# Changing a nanobody against 7,8-dihydroneopterin aldolase

The surface this nanobody covers on its target, 7,8-dihydroneopterin aldolase from a Lentisphaerota bacterium, has two main parts. A short helix and its flanking loops offer aliphatic and aromatic side chains, while another loop mixes nonpolar and charged ones. Every structure here is predicted, and every outcome is computed from those structures rather than measured.

Target sequence: MENYDVIRITNLSTNCIIGVLPHERTYPQRLVIGLELMCDFTVAGSSDDLADTVDYGALSQAAVAIAQKSECKLLERLATLLANHCLSYRGVKAVVVQLEKPDALPDGAVASVVMKRGGF

Starting nanobody: QVQLQESGGGLVQAGGSLRLSCKASGILVSRNAMTWYRQAPGKERELVALILPSGRTNTVDSVKGRFTISRDNVQNTVYLEMNNLKPEDTAVYYCNAADGITLRQYWGQGTQVTVSS

Predicted starting complex, target first:
């Protein structure tokens, strides 16, 4: 069992083109992104140096940009793009990506896609 | 059997108003993405307004501020309030229902809107 430290980013919200239905190809809908970045905080915890940790601010901004530009049909495809992006950061050993289309179901119901990638 | 029945179209002077209705049977308007499309002669069909199962609505820029989509879940009906109508709004208006789970779509037969100058 890997014993990771975690950076958790929740409720990262944007509007983007996502889905296969004709109205989904035309109009942006709300997308909610959750990221868990599996890291090792040993050095940063000792050094108190920003250079020793993951720049999760920049990572998050780029994740939103990917969602806004990709125009994916499938949540699985967008999750793949986001996972690959997160894993490109030095210090991110594994990632969990969660994607939700909160407006697609009635009565407050939310379905999500959860994808795990990297060294679990 | 799923049916969508549009009504409320007709002839109106520029600057006037109409309310279109789309009565559904066999599906619930609350559980589908409900969309109004329009098609003018010789043109491609275009999306005008939509209401998502969550209740969130959108309208295209060309009708923003003039058209409003709404629904009545008890009557199982979707509406398009069209105000300050212009001759370029002349088209057949179609109601569409799309199920985000099954990916099935349903279309009404359309209702004609004609705006005279």
């Amino acid at each position: 069992m890997e014993n990771y430290d975690v950076i958790r980013i929740t409720n990262l919200s944007t509007n983007c083109i996502i889905g296969v239905l004709p109205h989904e190809r035309t109009y942006p809908q709300r997308l909610v992104i959750g990221l868990e970045l599996m890291c090792d905080f040993t050095v940063a915890g000792s050094s108190d140096d920003l250079a020793d940790t993951v720049d999760y601010g920049a990572l998050s901004q780029a994740a939103v940009a990917i969602a806004q530009k990709s125009e994916c049909k499938l949540l699985e495809r967008l999750a793949t793009l986001l996972a690959n992006h997160c894993l490109s950061y030095r210090g991110v050993k594994a990632v969990v990506v969660q994607l939700e289309k909160p407006d697609a179901l009635p009565d407050g119901a939310v379905a999500s896609v959860v994808m795990k990638r990297g060294g679990f | 059997q799923v049916q969508l029945q549009e009504s409320g179209g007709g002839l109106v002077q520029a600057g006037g108003s109409l309310r279109l209705s789309c009565k559904a049977s066999g599906i619930l308007v609350s559980r589908n993405a409900m969309t109004w499309y329009r098609q003018a002669p010789g043109k491609e069909r275009e999306l005008v307004a939509l209401i998502l199962p969550s209740g969130r609505t959108n309208t295209v820029d060309s009708v923003k501020g003039r058209f409003t989509i709404s629904r009545d879940n008890v009557q199982n009906t979707v509406y398009l309030e069209m105000n300050n109508l212009k001759p370029e709004d002349t088209a057949v208006y179609y109601c569409n229902a799309a199920d985000g789970i099954t990916l099935r779509q349903y279309w009404g037969q359309g209702t004609q809107v004609t705006v005279s100058s």

Numbering runs sequentially along each chain, without an antibody scheme. At the start, the binder's CDR2 meets target Tyr27 and the loop from Asp103 to Pro106. CDR1 and the framework lie against the helix region, and CDR3 covers target Val20, Leu21, Pro22 and Leu105. Each mutant makes its changes in the binder, building on the best design so far.

## Mutant 1

Are Ser54 to Asp and Gly100 to Leu likely to strengthen binding?

Prediction: No, they probably weaken it greatly. In CDR2, Ser54 hydrogen-bonds to target Asp103, while Gly100 in CDR3 only grazes target Leu21. The mutant cannot be placed reliably, so its contacts are unknown, though one aspartate may repel the other.

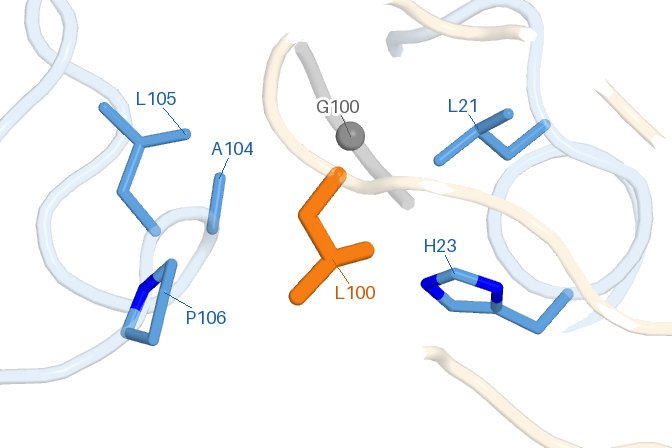
Gly100 to Leu near target Leu21 and Ala104, with the old side chain gray, the new one orange and target residues blue. Dashes in these pictures mark polar contacts in a single prediction; the text follows the consensus of the predictions, so the two can differ.

## Mutant 2

Do Ser54 to Tyr and Leu103 to Lys sacrifice binding strength?

Prediction: Yes, much of the predicted strength is lost. No dependable model of the complex emerges. Tyrosine may be too large for serine's place beside target Asp103, and lysine puts a charge where the CDR3 leucine rests on nonpolar target Val20 and Leu21.

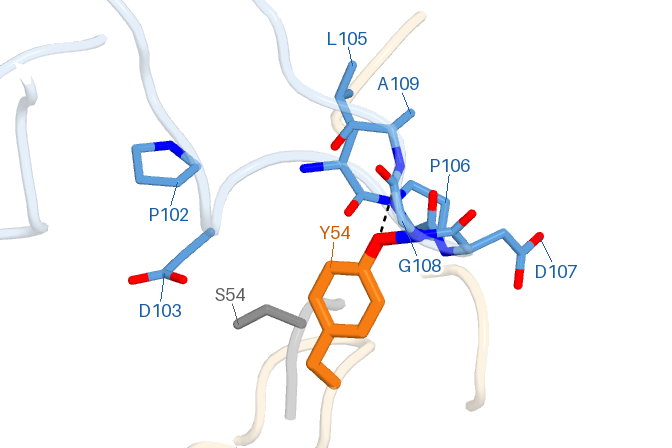
Ser54 to Tyr beside target Pro102, Asp103 and Leu105.

## Mutant 3

With Asn32 to Phe and Leu52 to Phe, is the binder stronger or weaker than the best design so far?

Prediction: Neither; it is expected to bind about equally, and the starting design stays. CDR1 position 32 has no lasting target contact with either side chain. In CDR2, Phe52 keeps leucine's contact with target Asp103 and adds target Gln29, without evident benefit.

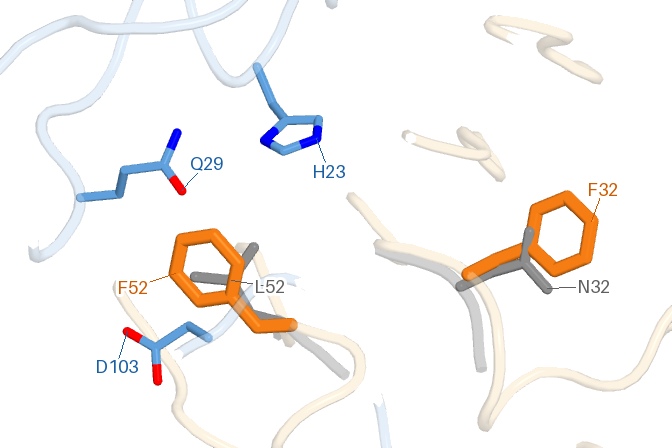
Leu52 to Phe and Asn32 to Phe, with target His23, Gln29 and Asp103.

## Mutant 4

Do Ser30 to Arg and Gly100 to Gln improve recognition of the target?

Prediction: Yes, modelled recognition improves, and both changes are carried forward. In CDR1, Ser30 only brushes target Pro106, whereas Arg30 forms a salt bridge with target Asp107. Gln100 lies against target Leu21 and Ala104, where glycine offered little. Either gain could outweigh framework Leu47's lost contact with target Thr26.

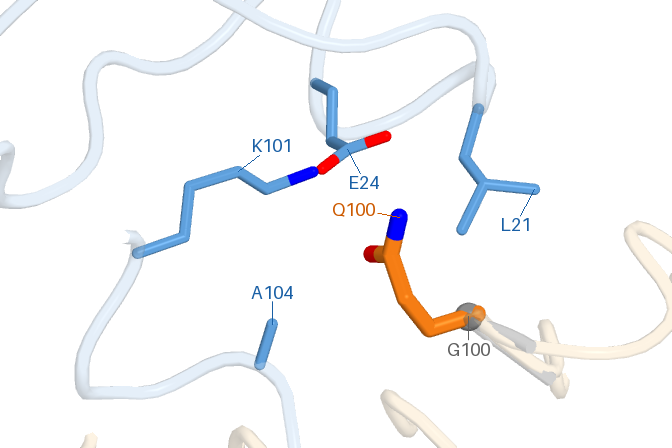
Gly100 to Gln among target Leu21, Glu24, Lys101 and Ala104.

## Mutant 5

What do Arg30 to Leu and Gln100 to Trp do to binding?

Prediction: They severely impair computed binding. Leu30 touches target Pro106 but cannot keep the salt bridge to target Asp107. Trp100 keeps target Ala104 and trades target Leu21 for Lys101 and Ala111. The lost charge, the bulky ring or both may be responsible.

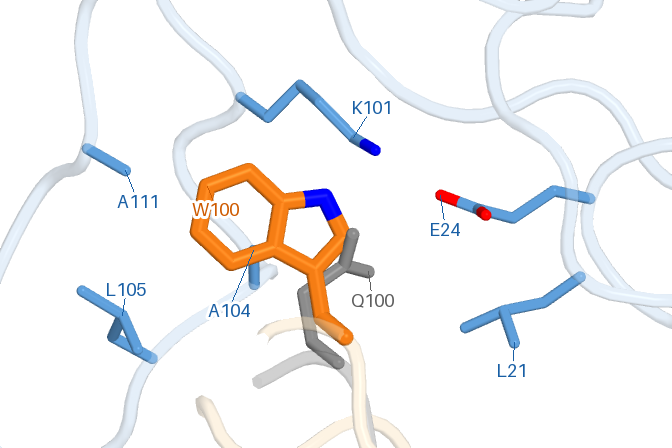
Gln100 to Trp with target Leu21, Lys101, Ala104 and Ala111.

## Mutant 6

Are Ser54 to Lys and Asn58 to Asp likely to tighten binding?

Prediction: No, it probably becomes far weaker. Lys54 exchanges serine's bonds to target Asp103 for hydrogen bonds to the target backbone at Pro102, Leu105, Asp107 and Ala109. Binder Leu52 and Arg56 also stop packing against that aspartate, suggesting a disturbed CDR2 fit. Asp58, also in CDR2, still meets target Tyr27.

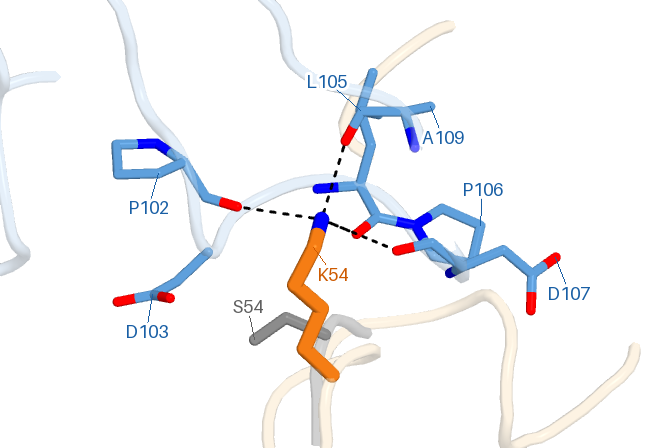
Ser54 to Lys with target Pro102, Asp103, Asp107 and Ala109.

## Mutant 7

Do Ala33 to Val and Leu103 to Tyr cost binding strength?

Prediction: Yes, the predicted cost is large. CDR1 position 33 still touches target His23, and binder position 103 still covers target Val20 and Leu21. Binder Leu50 even gains target His23, and Gln100 hydrogen-bonds to target Glu24. These contacts do not explain the loss.

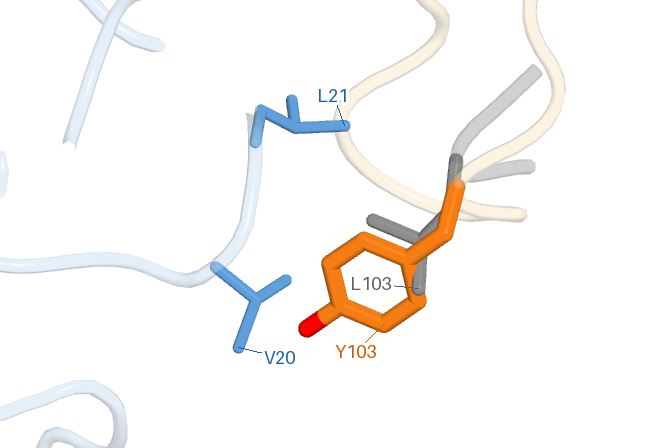
Leu103 to Tyr beside target Val20 and Leu21.

## Mutant 8

Do Pro53 to Ile and Asp99 to Leu make a stronger binder or a weaker one?

Prediction: A much weaker one is expected. In CDR2, Ile53 retains proline's contacts with target Ala104, Leu105 and Pro106, while CDR3 position 99 still only skims target Leu21. However, binder Ala98 shifts from target Leu21 to Pro22, Gln100 loses target Ala104, and Ile101 loses target Leu105. Loop shape may have changed.

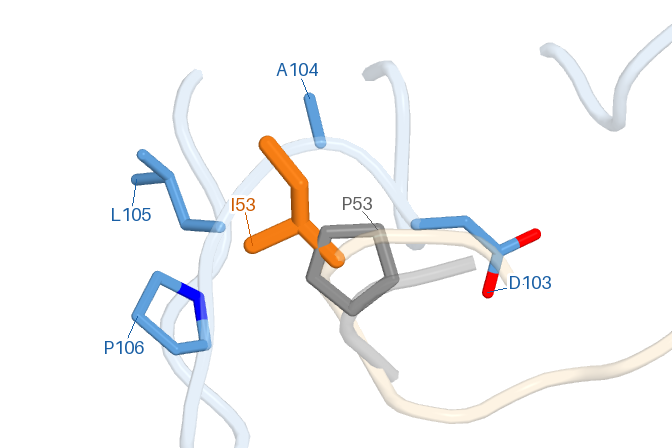
Pro53 to Ile with target Ala104, Leu105 and Pro106.

## Mutant 9

Do Arg30 to Lys and Ser54 to Met confer better recognition?

Prediction: No, modelled recognition worsens sharply. Lys30 loses the salt bridge to target Asp107, although binder Arg31 takes it over. Met54 touches target Asp103 without serine's hydrogen bonds, and binder Leu50, Leu52 and Pro53 each lose a contact, which suggests that CDR2 sits less snugly.

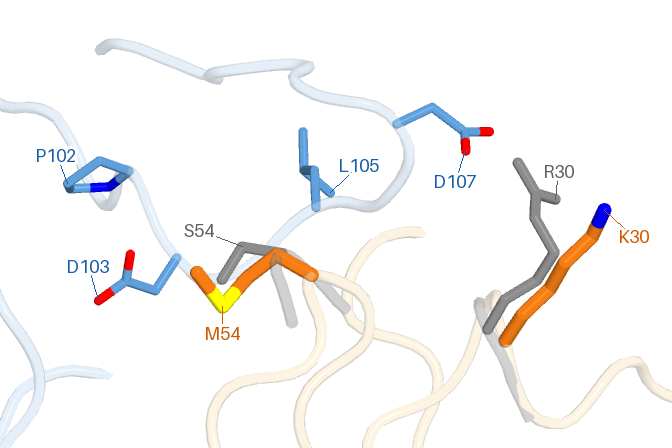
Ser54 to Met and Arg30 to Lys, with target Asp103 and Asp107.

## Mutant 10

How do Asn58 to Gly and Ile101 to Leu affect binding?

Prediction: They enhance predicted binding, and both join the best design so far. Gly58 gives up most of asparagine's contact with target Tyr27, while binder Leu50 gains target His23. In CDR3, Leu101 meets target Leu105 as isoleucine did. Glycine may let CDR2 settle, or leucine's shape may fit better; their effects cannot be separated.

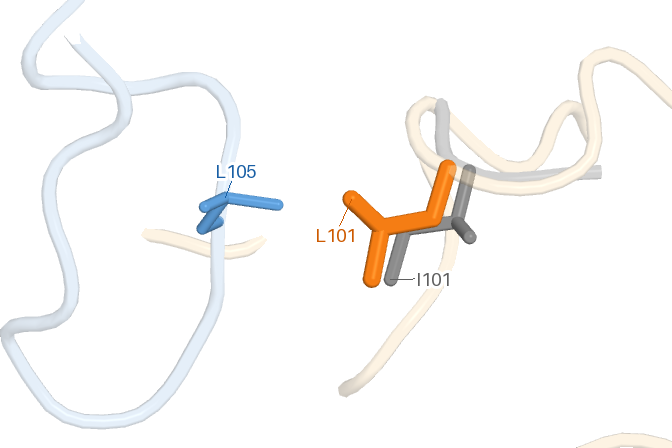
Ile101 to Leu beside target Leu105.

## Mutant 11

Are Pro53 to Tyr and Leu103 to Ile likely to strengthen binding?

Prediction: No, they probably weaken it greatly. Tyr53 adds target Asp103 to proline's contacts, and Ile103 keeps target Val20 and Leu21. But Ser54 loses its backbone bond to target Asp103, and Gln100 loses target Ala104 and a hydrogen bond to target Lys101. The large ring may displace neighboring residues.

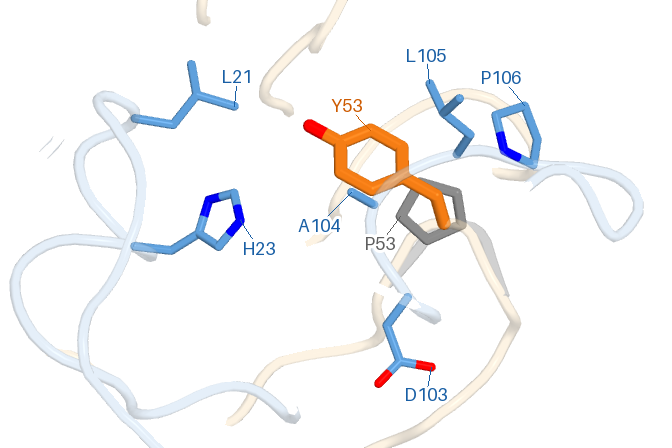
Pro53 to Tyr with target Asp103, Ala104, Leu105 and Pro106.

## Mutant 12

Do Arg31 to Leu and Ser54 to His sacrifice binding strength?

Prediction: Yes, computed strength falls steeply. CDR1 position 31 rests on target Pro106 either way. His54 keeps the backbone-to-backbone bond with target Asp103 but loses serine's other hydrogen bond to it. That bond may matter, as may the charge removed from CDR1.

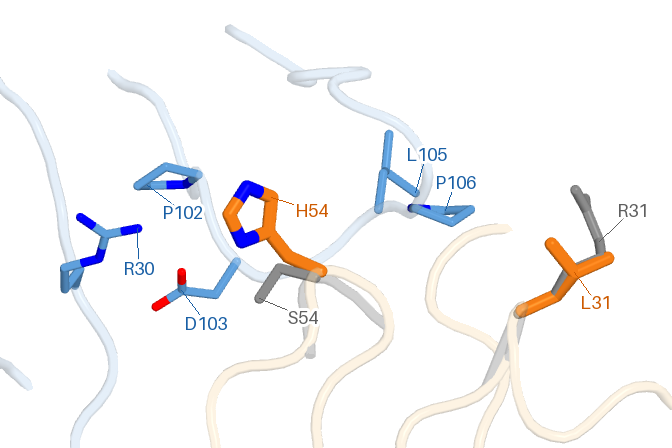
Ser54 to His and Arg31 to Leu, with target Asp103 and Pro106.

## Mutant 13

Which better describes the binder with Pro53 to Thr and Leu101 to Val: stronger or weaker?

Prediction: It is expected to be weaker. Thr53 keeps target Pro106 and hydrogen-bonds to the target backbone from Asp103 to Leu105. Yet Ser54 loses its backbone bond to target Asp103, and Gln100 its bond to target Lys101. The shorter Val101 hardly reaches target Leu105. The new bonds apparently fail to compensate.

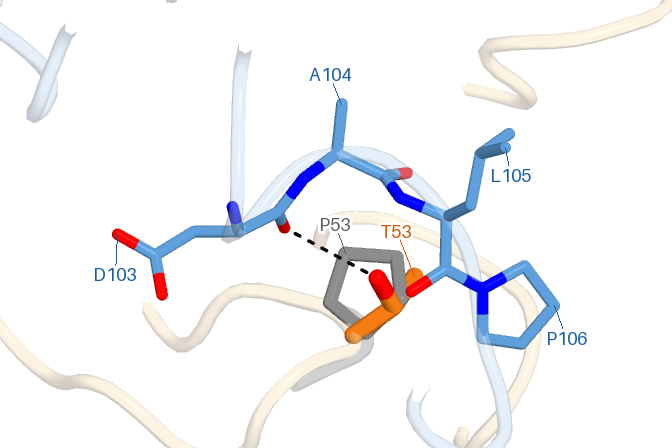
Pro53 to Thr alongside target Asp103 through Pro106.

## Mutant 14

Do Leu50 to Phe and Gln105 to Asn improve recognition of the target?

Prediction: No, predicted recognition worsens. Leu50 in CDR2 spans target His23 and Tyr27, whereas Phe50 meets only the tyrosine, so a flat ring may fit less well here. In CDR3, Asn105 preserves glutamine's contact with target Pro22.

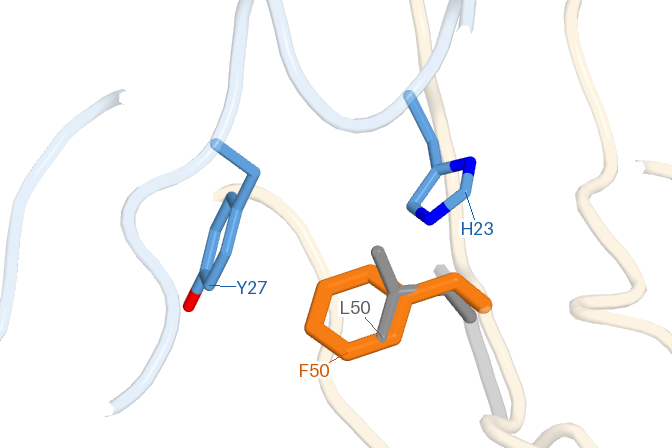
Leu50 to Phe with target His23 and Tyr27.

## Mutant 15

What effect do Gly58 to Lys and Ala98 to Pro have on binding?

Prediction: They greatly impair modelled binding. Lys58 gains a hydrogen bond to the backbone of target Pro28, and Pro98 keeps alanine's contact with target Leu21. However, Gln100 loses target Lys101, Ala104 and Leu105, perhaps because proline constrains CDR3.

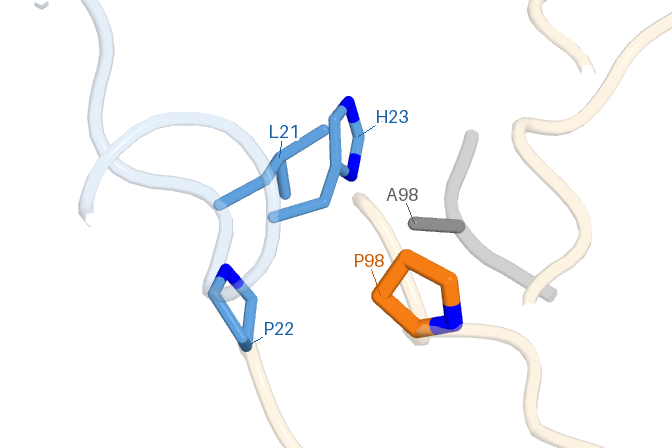
Ala98 to Pro near target Leu21, Pro22 and His23.

## Mutant 16

Are Thr35 to His and Leu50 to Asn likely to make binding stronger?

Prediction: No, probably far weaker. In CDR1, His35 packs against and hydrogen-bonds to target His23, which threonine only grazed. Meanwhile, Asn50 nearly loses target His23 and Tyr27, binder Ala33 and Leu47 leave that histidine, and Gln100 leaves target Leu105. A polar bond seems a poor substitute for this packing.

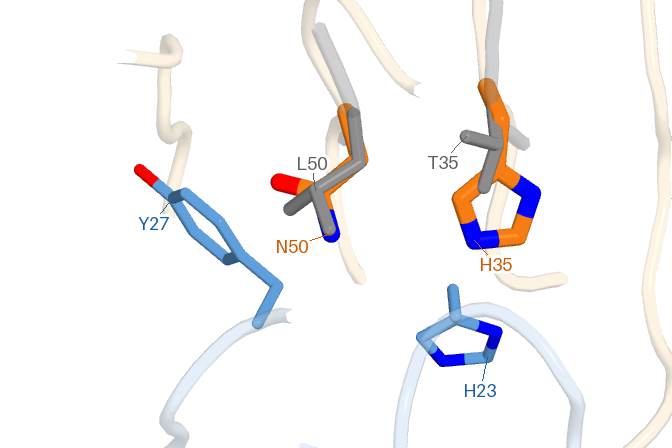
Leu50 to Asn and Thr35 to His, with target His23 and Tyr27.

## Mutant 17

Do Pro53 to Gly and Gly58 to Arg give up binding strength?

Prediction: Yes, a large loss is expected. Gly53 forms a backbone bond with target Asp103 but lacks proline's packing against target Ala104, Leu105 and Pro106, a plausible cause. Arg58 and binder Val60 gain contact with target Tyr27, while Gln100 switches its hydrogen bond from target Lys101 to Glu24.

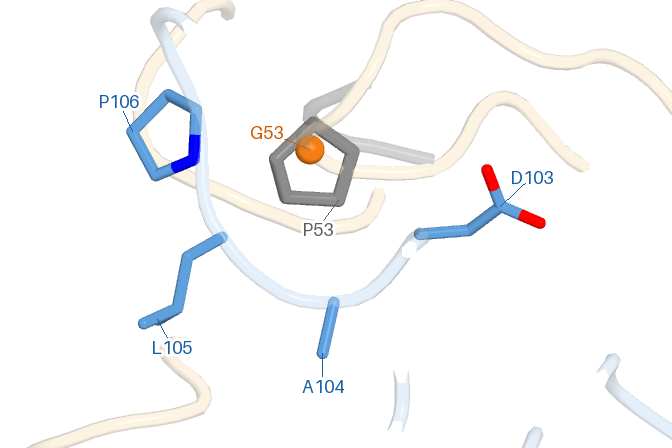
Pro53 to Gly with target Asp103 through Pro106.

## Mutant 18

Is the binder with Leu52 to Ala and Leu101 to Phe stronger or weaker than the best design so far?

Prediction: It is computed to be weaker. Ala52 still touches target Asp103, and Phe101 still touches target Leu105. Elsewhere, Leu50 loses target His23 and Gln100 loses target Leu105, so the altered side-chain sizes may shift the fit.

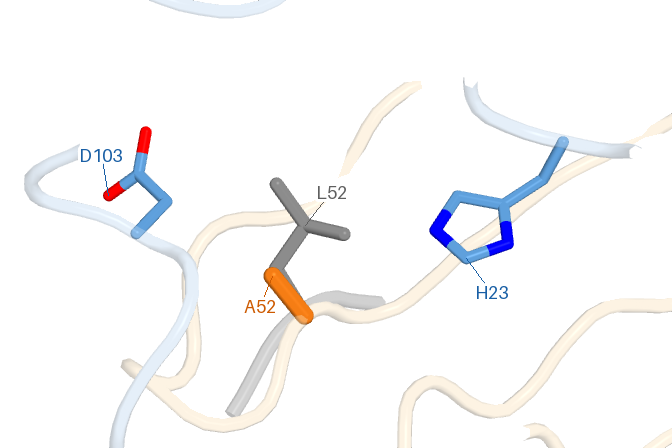
Leu52 to Ala with target His23 and Asp103.

## Mutant 19

Do Gly58 to Val and Ala98 to Gln confer improved recognition?

Prediction: No, predicted recognition is far worse. Val58 lies more fully against target Tyr27. Gln98 leaves target Leu21 for Pro22 and His23, bonding to the histidine's backbone. Binder Leu47, Leu50 and Gln100 lose target His23, Tyr27 and Lys101, respectively, suggesting that the added bulk disrupts existing contacts.

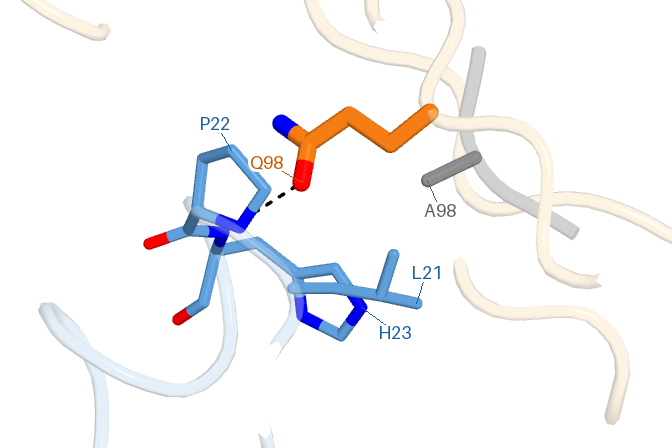
Ala98 to Gln near target Leu21, Pro22 and His23.

## What this target wants from a binder

The best design overall is mutant 10, carrying Ser30 to Arg, Asn58 to Gly, Gly100 to Gln and Ile101 to Leu. It is predicted to bind far better than the start, with a confidently modelled interface.

Final sequence: QVQLQESGGGLVQAGGSLRLSCKASGILVRRNAMTWYRQAPGKERELVALILPSGRTGTVDSVKGRFTISRDNVQNTVYLEMNNLKPEDTAVYYCNAADQLTLRQYWGQGTQVTVSS

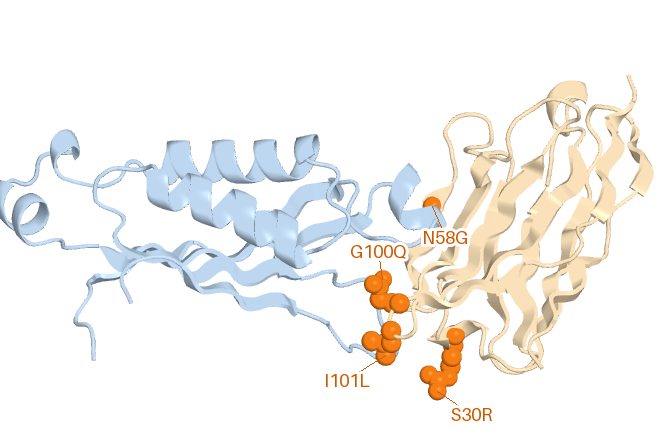
The whole final complex, with the target pale blue, the binder pale orange and side chains that differ from the start as orange spheres.

Because the changes come in pairs, preferences at single positions are inferences. Along the target's Lys101 to Asp107 loop, the predictions favor a small hydrogen-bonding Ser54 at target Asp103, supported by binder Leu52 and a salt bridge from binder Arg56. They also favor a rigid Pro53 against target Ala104 to Pro106, a positive binder Arg30 reaching target Asp107, a polar Gln100 bonding to target Lys101, and a medium-sized aliphatic Leu101 on target Leu105.

Around the helix, the predictions favor mostly nonpolar packing: binder Ala33, Leu47 and Leu50 over the patch formed by target His23 and Tyr27, and binder Ala98 and Leu103 over that formed by target Val20 and Leu21. Glycine is favored at binder position 58.

They argue against replacing binder Pro53, Ser54 or Leu103, enlarging binder positions 58 and 98, and putting a polar or aromatic residue at binder position 50. New hydrogen bonds repeatedly fail to improve predicted binding when existing contacts are lost along the way.